# Nanobody mutations against [ribosomal protein bS18]-alanine N-acetyltransferase

Target, the Eubacteriales enzyme: MRQEHIERLAEIETECFSTPWSDESLAAELSNPLAVFLVALCDGEIAGYVGMTQVIDEGYLANLAVTERFRRRGVAKALLDELICLAKENDLSFITLEVRRSNEVARRLYENFDFDEVGVRPDFYVNPVEDAILMTRIF

Starting nanobody, numbered sequentially along the chain: QVQLVESGGGLVQSGDSLRLSCTASGRVGRILFMGWYRQAPGKRRELVADIMSGGITEYADSVKGRFTISRDNTKDTVYLQMNSLKPEDTAVYYCNAIYLKSGVDYWGKGTQVTVSS

All structures and binding effects described here are predicted by computation rather than measured in a laboratory.

## Met52Asn

What happens when methionine in the binder's CDR2 becomes a shorter, polar asparagine?

Result: Predicted binding is about the same, so the parent sequence, the best design so far, stays. Met52 lies against target Glu58, Phe94 and Thr96, whereas Asn52 rests on Tyr60. The new contact may offset those lost.

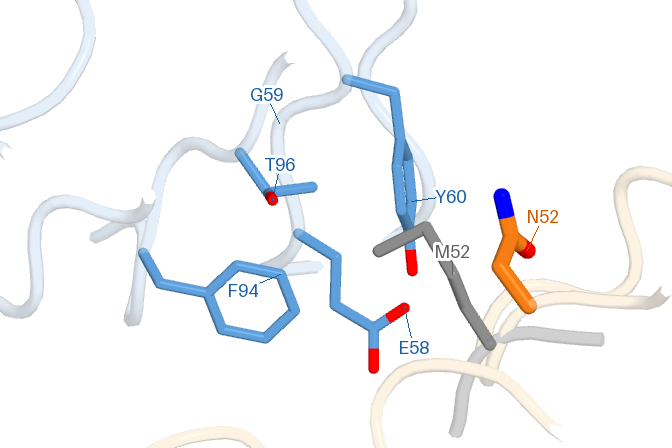
Met52Asn near target Glu58, Tyr60, Phe94 and Thr96, with the old side chain gray, the new one orange and target residues blue. The close-ups each come from a single predicted structure, whose polar contacts are dashed; some don't hold up in repeat predictions, and the text doesn't count them.

## Leu100Ile

Does it matter where this CDR3 side chain branches?

Result: The mutation is computed to be neutral and is not kept. Both isomers contact target Phe94 and Ile138, a hydrophobic patch that apparently accepts either shape.

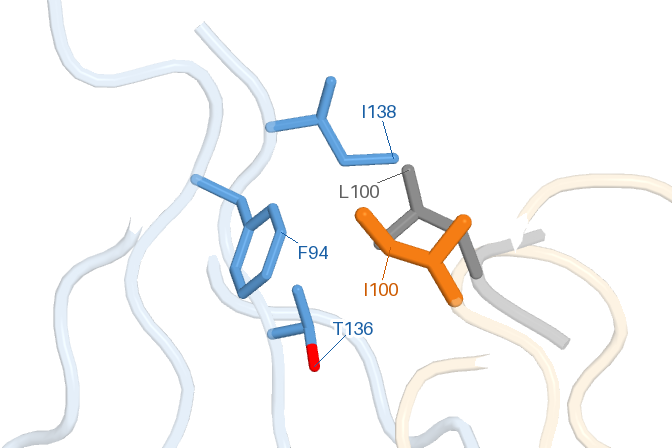
Leu100Ile near target Phe94, Thr136 and Ile138.

## Ile56Val

What does removing one carbon from this CDR2 residue do?

Result: It is expected to reduce affinity, so Ile56 stays. Isoleucine touches target Val55, and valine may be too short to do so, but the candidate has no reliably modelled position on the target to confirm this.

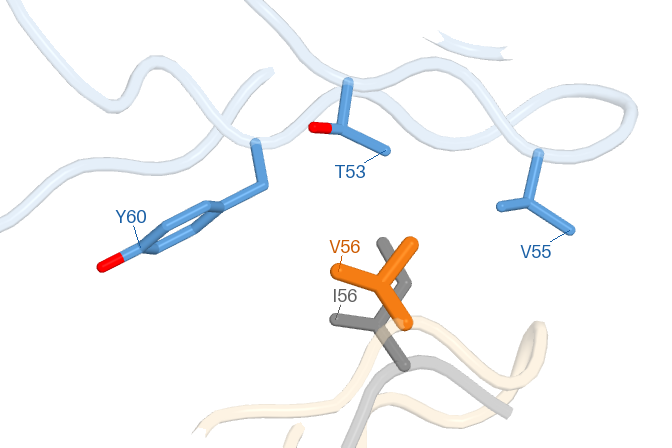
Ile56Val near target Thr53, Val55 and Tyr60.

## Gly103Ala

How does adding a methyl group here in CDR3 affect binding?

Result: Predicted binding hardly changes, and glycine stays. Gly103 only grazes target Glu117 and Val118, and alanine makes no consistent contact, so little seems to be at stake in this parent sequence.

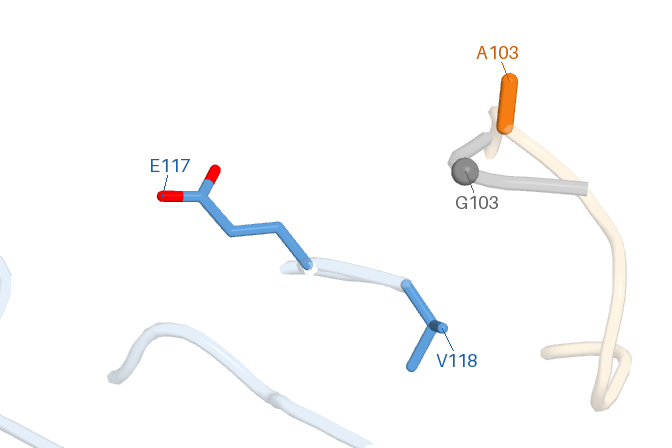
Gly103Ala near target Glu117 and Val118.

## Gly54Asn

What follows from giving this CDR2 glycine an amide side chain?

Result: The candidate is computed to be neutral and is set aside. Asn54 preserves the backbone hydrogen bond to target Glu58 and adds contact with Val55 and Glu58, without evident benefit.

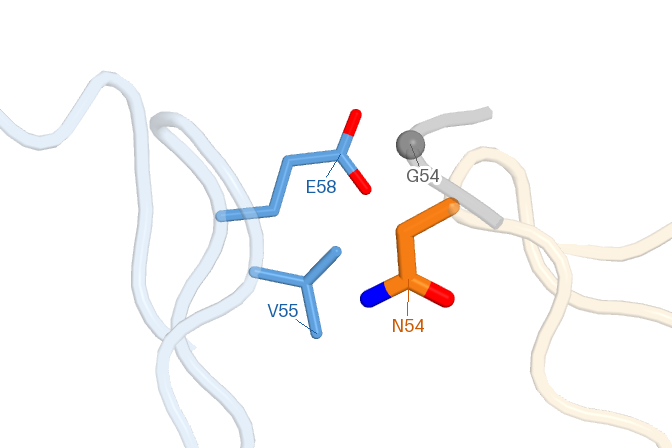
Gly54Asn near target Val55 and Glu58.

## Ile98Leu

How does leucine compare with isoleucine at this CDR3 position?

Result: Leucine is predicted to diminish binding, so Ile98 remains. Isoleucine sits against target Val118 and Leu134, while the candidate's placement is uncertain. Both residues are equally large, which suggests that shape matters here.

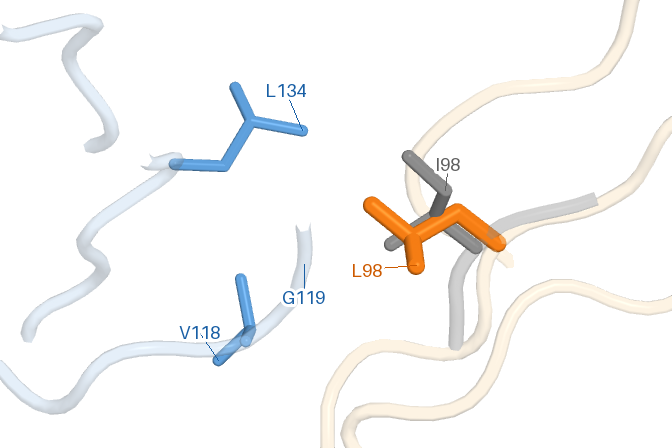
Ile98Leu near target Val118, Gly119 and Leu134.

## Gly103Thr

What about a branched, hydroxyl-bearing residue at CDR3 position 103?

Result: No real change in affinity is expected, and the parent sequence stands. Like glycine, threonine merely brushes target Glu117 and Val118.

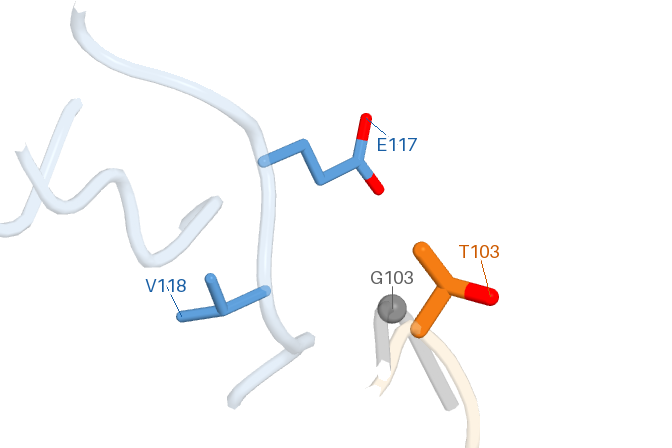
Gly103Thr near target Glu117 and Val118.

## Phe33Gln

What happens when an aromatic ring in CDR1 gives way to a flexible amide?

Result: The mutation is computed to be favorable, and the candidate becomes the parent sequence. Phe33 presses on target Thr96 and Leu134, whereas Gln33 scarcely reaches Leu134. Meanwhile, binder Ile98 gains contact with target Gly119. Removing the bulky ring may let CDR3 settle closer.

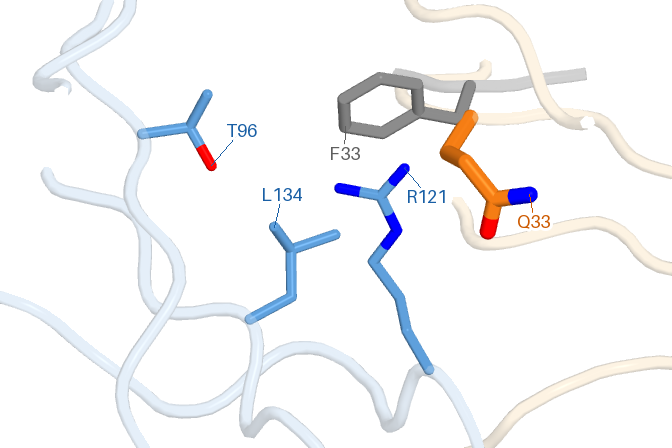
Phe33Gln near target Thr96, Arg121 and Leu134.

## Ile98Gln

How does a polar side chain fare at CDR3 position 98?

Result: Predicted binding is weaker, so isoleucine is retained. Gln98 keeps contact with target Gly119 and Leu134 and hydrogen-bonds to the Val120 backbone, but loses Val118. The new bond probably cannot replace isoleucine's close hydrophobic fit.

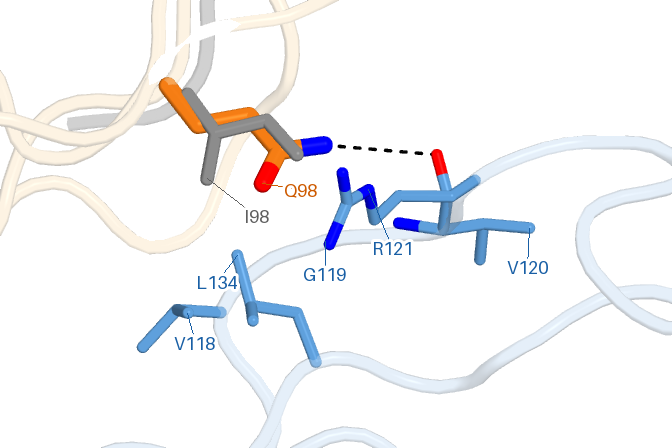
Ile98Gln near target Val118, Gly119, Val120, Arg121 and Leu134.

## Asp105Asn

What is the effect of removing this negative charge from CDR3?

Result: It is expected to enhance affinity, and Asn105 joins Gln33 in the parent sequence. Like aspartate, asparagine touches target Val120 and hydrogen-bonds to its backbone, though it loses contact with Gly119. Binder Gly103 and Val104 gain backbone-to-backbone hydrogen bonds with target Val118, while binder Ile98 leaves Leu134. A neutral amide is plausibly easier to bury, letting the loop lie along this target strand.

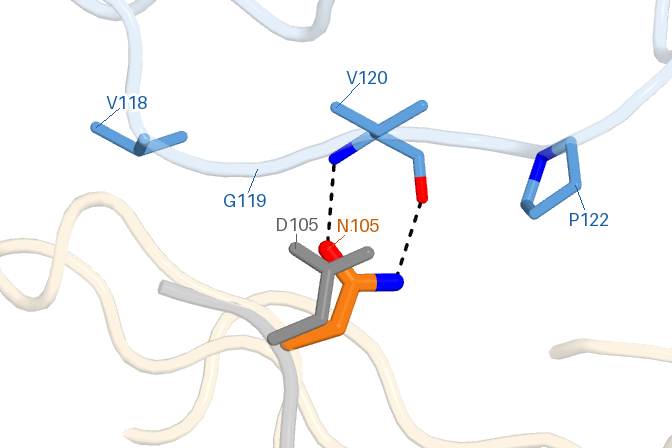
Asp105Asn near target Val118, Gly119, Val120 and Pro122.

## Glu58Asp

Does shortening this acidic residue in the binder's CDR2 change anything?

Result: Predicted binding is similar, and glutamate stays. Asp58 trades contact with target Phe124 for a salt bridge to Arg121, and binder Ile98 regains Leu134. The gains and the loss appear to balance.

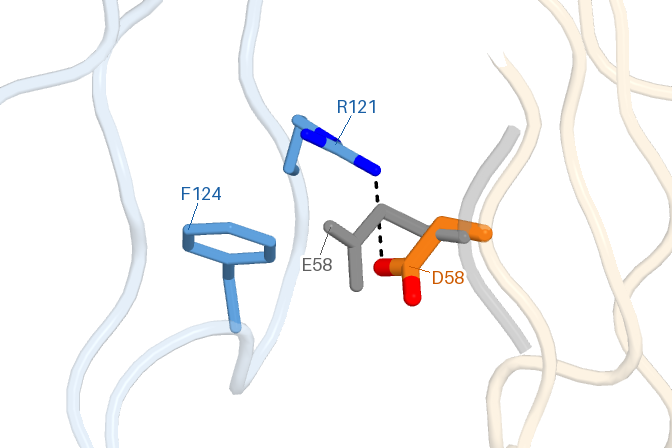
Binder Glu58Asp near target Arg121 and Phe124.

## Ser102Asn

What happens when this CDR3 hydroxyl is exchanged for an amide?

Result: The mutation is computed to be roughly neutral and is not adopted. Ser102 hydrogen-bonds to the backbone of target Val118, which Asn102 only skims, and binder Gly103 also loses its bond to Val118. The contacts do not explain why this costs so little.

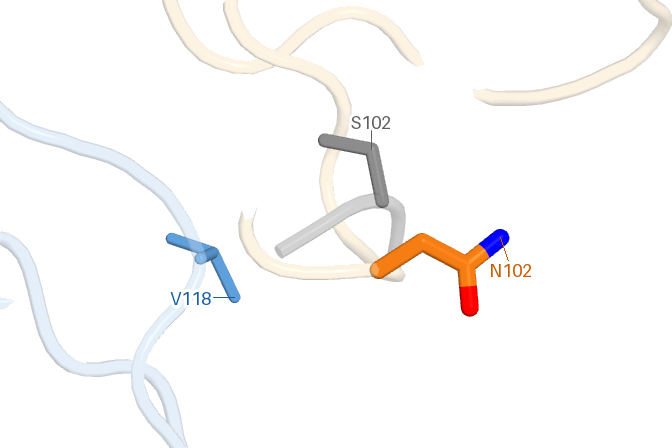
Ser102Asn near target Val118.

## Ser53Pro

How does a rigid proline affect CDR2?

Result: It is predicted to diminish binding sharply, so serine stays. Pro53 touches target Glu58 but cannot donate the hydrogen bond that serine does. Binder Arg30 also loses its salt bridge to target Asp57 and its contact with Phe94, and binder Val104 loses its backbone bond to Val118. The disturbance seems to spread across all three loops.

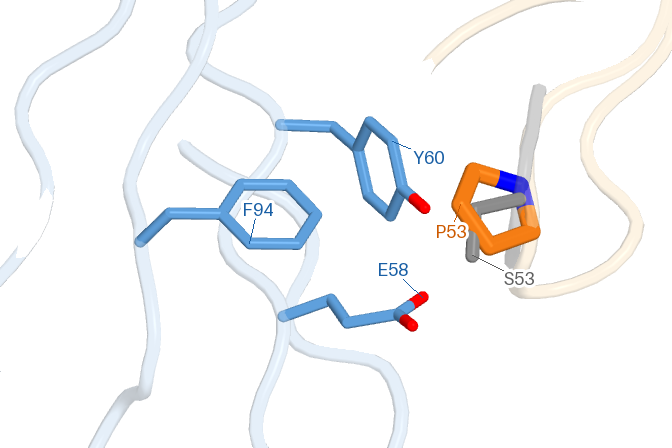
Ser53Pro near target Glu58, Tyr60 and Phe94.

## Gly103Leu

What does a large hydrophobic side chain do at CDR3 position 103?

Result: Leucine is expected to hurt, and glycine is retained. Leu103 makes only glancing contact with target Glu117 and Val118. Binder residues 103 and 104 both lose their backbone bonds to Val118, although Ile98 regains Leu134. Alanine and threonine were tolerated before those bonds formed, so the cost may reflect leucine's bulk or the loop's closer fit.

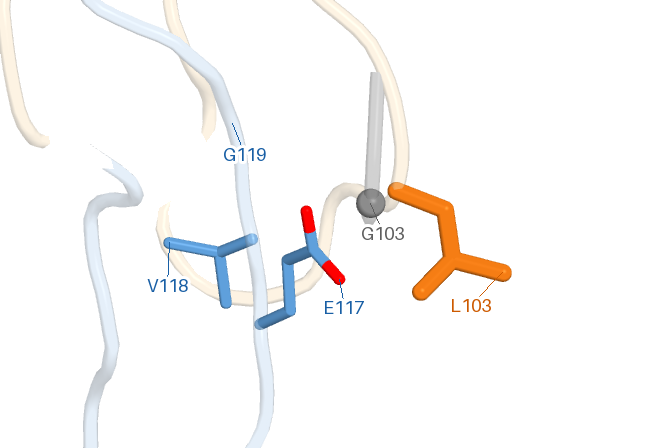
Gly103Leu near target Glu117, Val118 and Gly119.

## Ile98Phe

How does an aromatic ring fare at CDR3 position 98?

Result: Predicted binding is much weaker, and Ile98 stays. Isoleucine rests on target Val118 and Gly119, but the candidate yields no dependable model of the complex. Together with leucine and glutamine, this suggests a site that needs isoleucine's compact, branched shape.

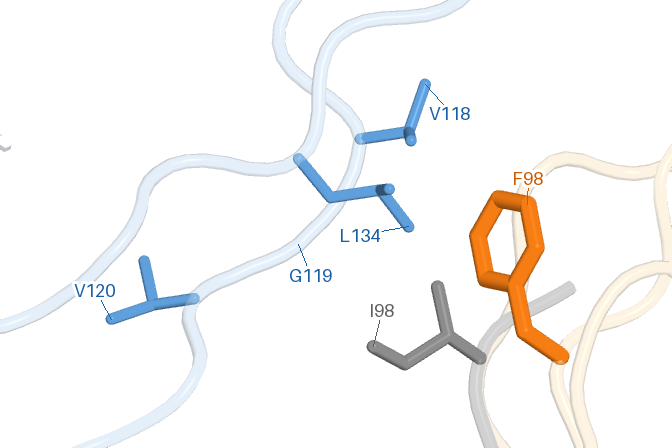
Ile98Phe near target Val118, Gly119, Val120 and Leu134.

## Gln33Leu

What happens when the amide at CDR1 position 33 becomes aliphatic?

Result: The mutation is predicted to boost binding, and Leu33 joins Asn105 in the parent sequence. By this stage Gln33 both touches and hydrogen-bonds to target Arg121, and leucine keeps only the packing. It may suit the hydrocarbon portion of arginine's side chain while avoiding phenylalanine's bulk.

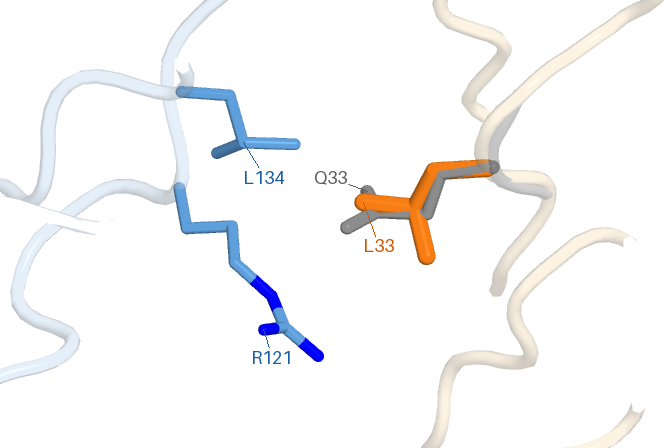
Gln33Leu near target Arg121 and Leu134.

## Gly54Asp

What does a negative charge do at CDR2 position 54?

Result: It is computed to be strongly unfavorable, so glycine stays. Gly54 now makes backbone hydrogen bonds to target Glu58 and Tyr60. Aspartate touches Val55 and Tyr60 but keeps only the Tyr60 bond. Binder Ile56 also loses target Tyr60, and binder Glu58 loses Phe124. Repulsion from the target's Glu58 may displace the loop.

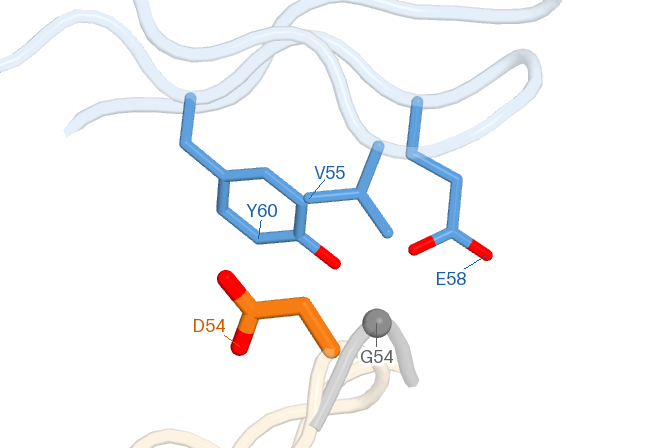
Gly54Asp near target Val55, Glu58 and Tyr60.

## Gly54Thr

How does an uncharged, branched residue fare at the same position?

Result: Threonine is expected to reduce affinity greatly and is not kept. It touches target Val55 and Glu58 and hydrogen-bonds to Tyr60, but the backbone bond to Glu58 disappears, as does binder Ser102's bond to Val118. Asparagine, tolerated in an earlier parent sequence, kept the Glu58 bond, so losing it may be the fault that threonine and aspartate share.

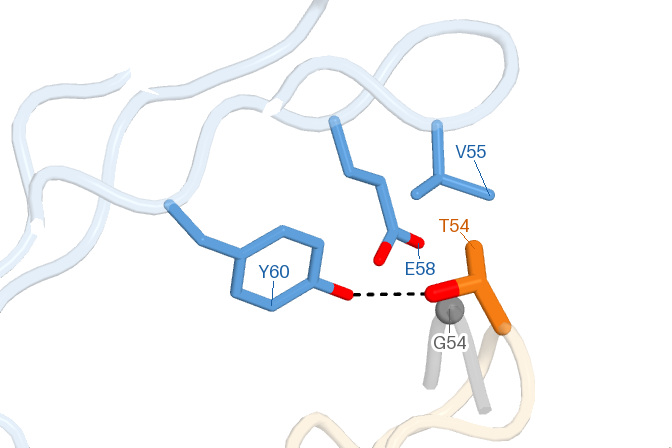
Gly54Thr near target Val55, Glu58 and Tyr60.

## The final design

The best design carries Phe33Leu/Asp105Asn. Its predicted binding is much stronger than that of the starting nanobody, and its interface is modelled with confidence.

Final sequence: QVQLVESGGGLVQSGDSLRLSCTASGRVGRILLMGWYRQAPGKRRELVADIMSGGITEYADSVKGRFTISRDNTKDTVYLQMNSLKPEDTAVYYCNAIYLKSGVNYWGKGTQVTVSS

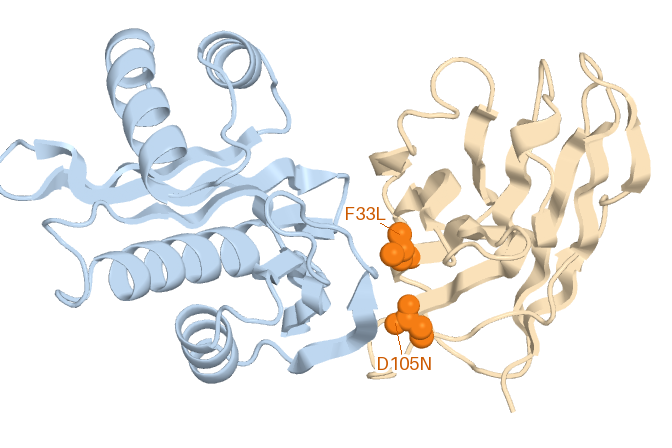
The final complex, with the target pale blue, the binder pale orange and the side chains that differ from the start as orange spheres.

## What this target wants from a binder

The predictions favor a CDR3 that lies along target residues 118 to 120. Binder Ser102, Gly103 and Val104 hydrogen-bond to the Val118 backbone, and a neutral Asn105 bonds to that of Val120. Position 98 calls for isoleucine, while position 100 appears to accept leucine or isoleucine against target Phe94 and Ile138.

In CDR1, a medium-sized aliphatic residue is favored at position 33, against target Arg121. In CDR2, the models prefer Ser53 and Gly54 as hydrogen-bond partners for target Glu58, and Ile56 beside Tyr60. Positions 52, 58 and 102 tolerate the substitutions tried.

Modelled salt bridges join binder Arg30 to target Asp57 and Glu58, binder Asp50 to Arg121, and binder Arg44 to Asp123, though no mutation tests them directly.

The predictions argue against phenylalanine at 33, proline at 53, aspartate or threonine at 54, valine at 56, leucine, glutamine or phenylalanine at 98, leucine at 103 and aspartate at 105.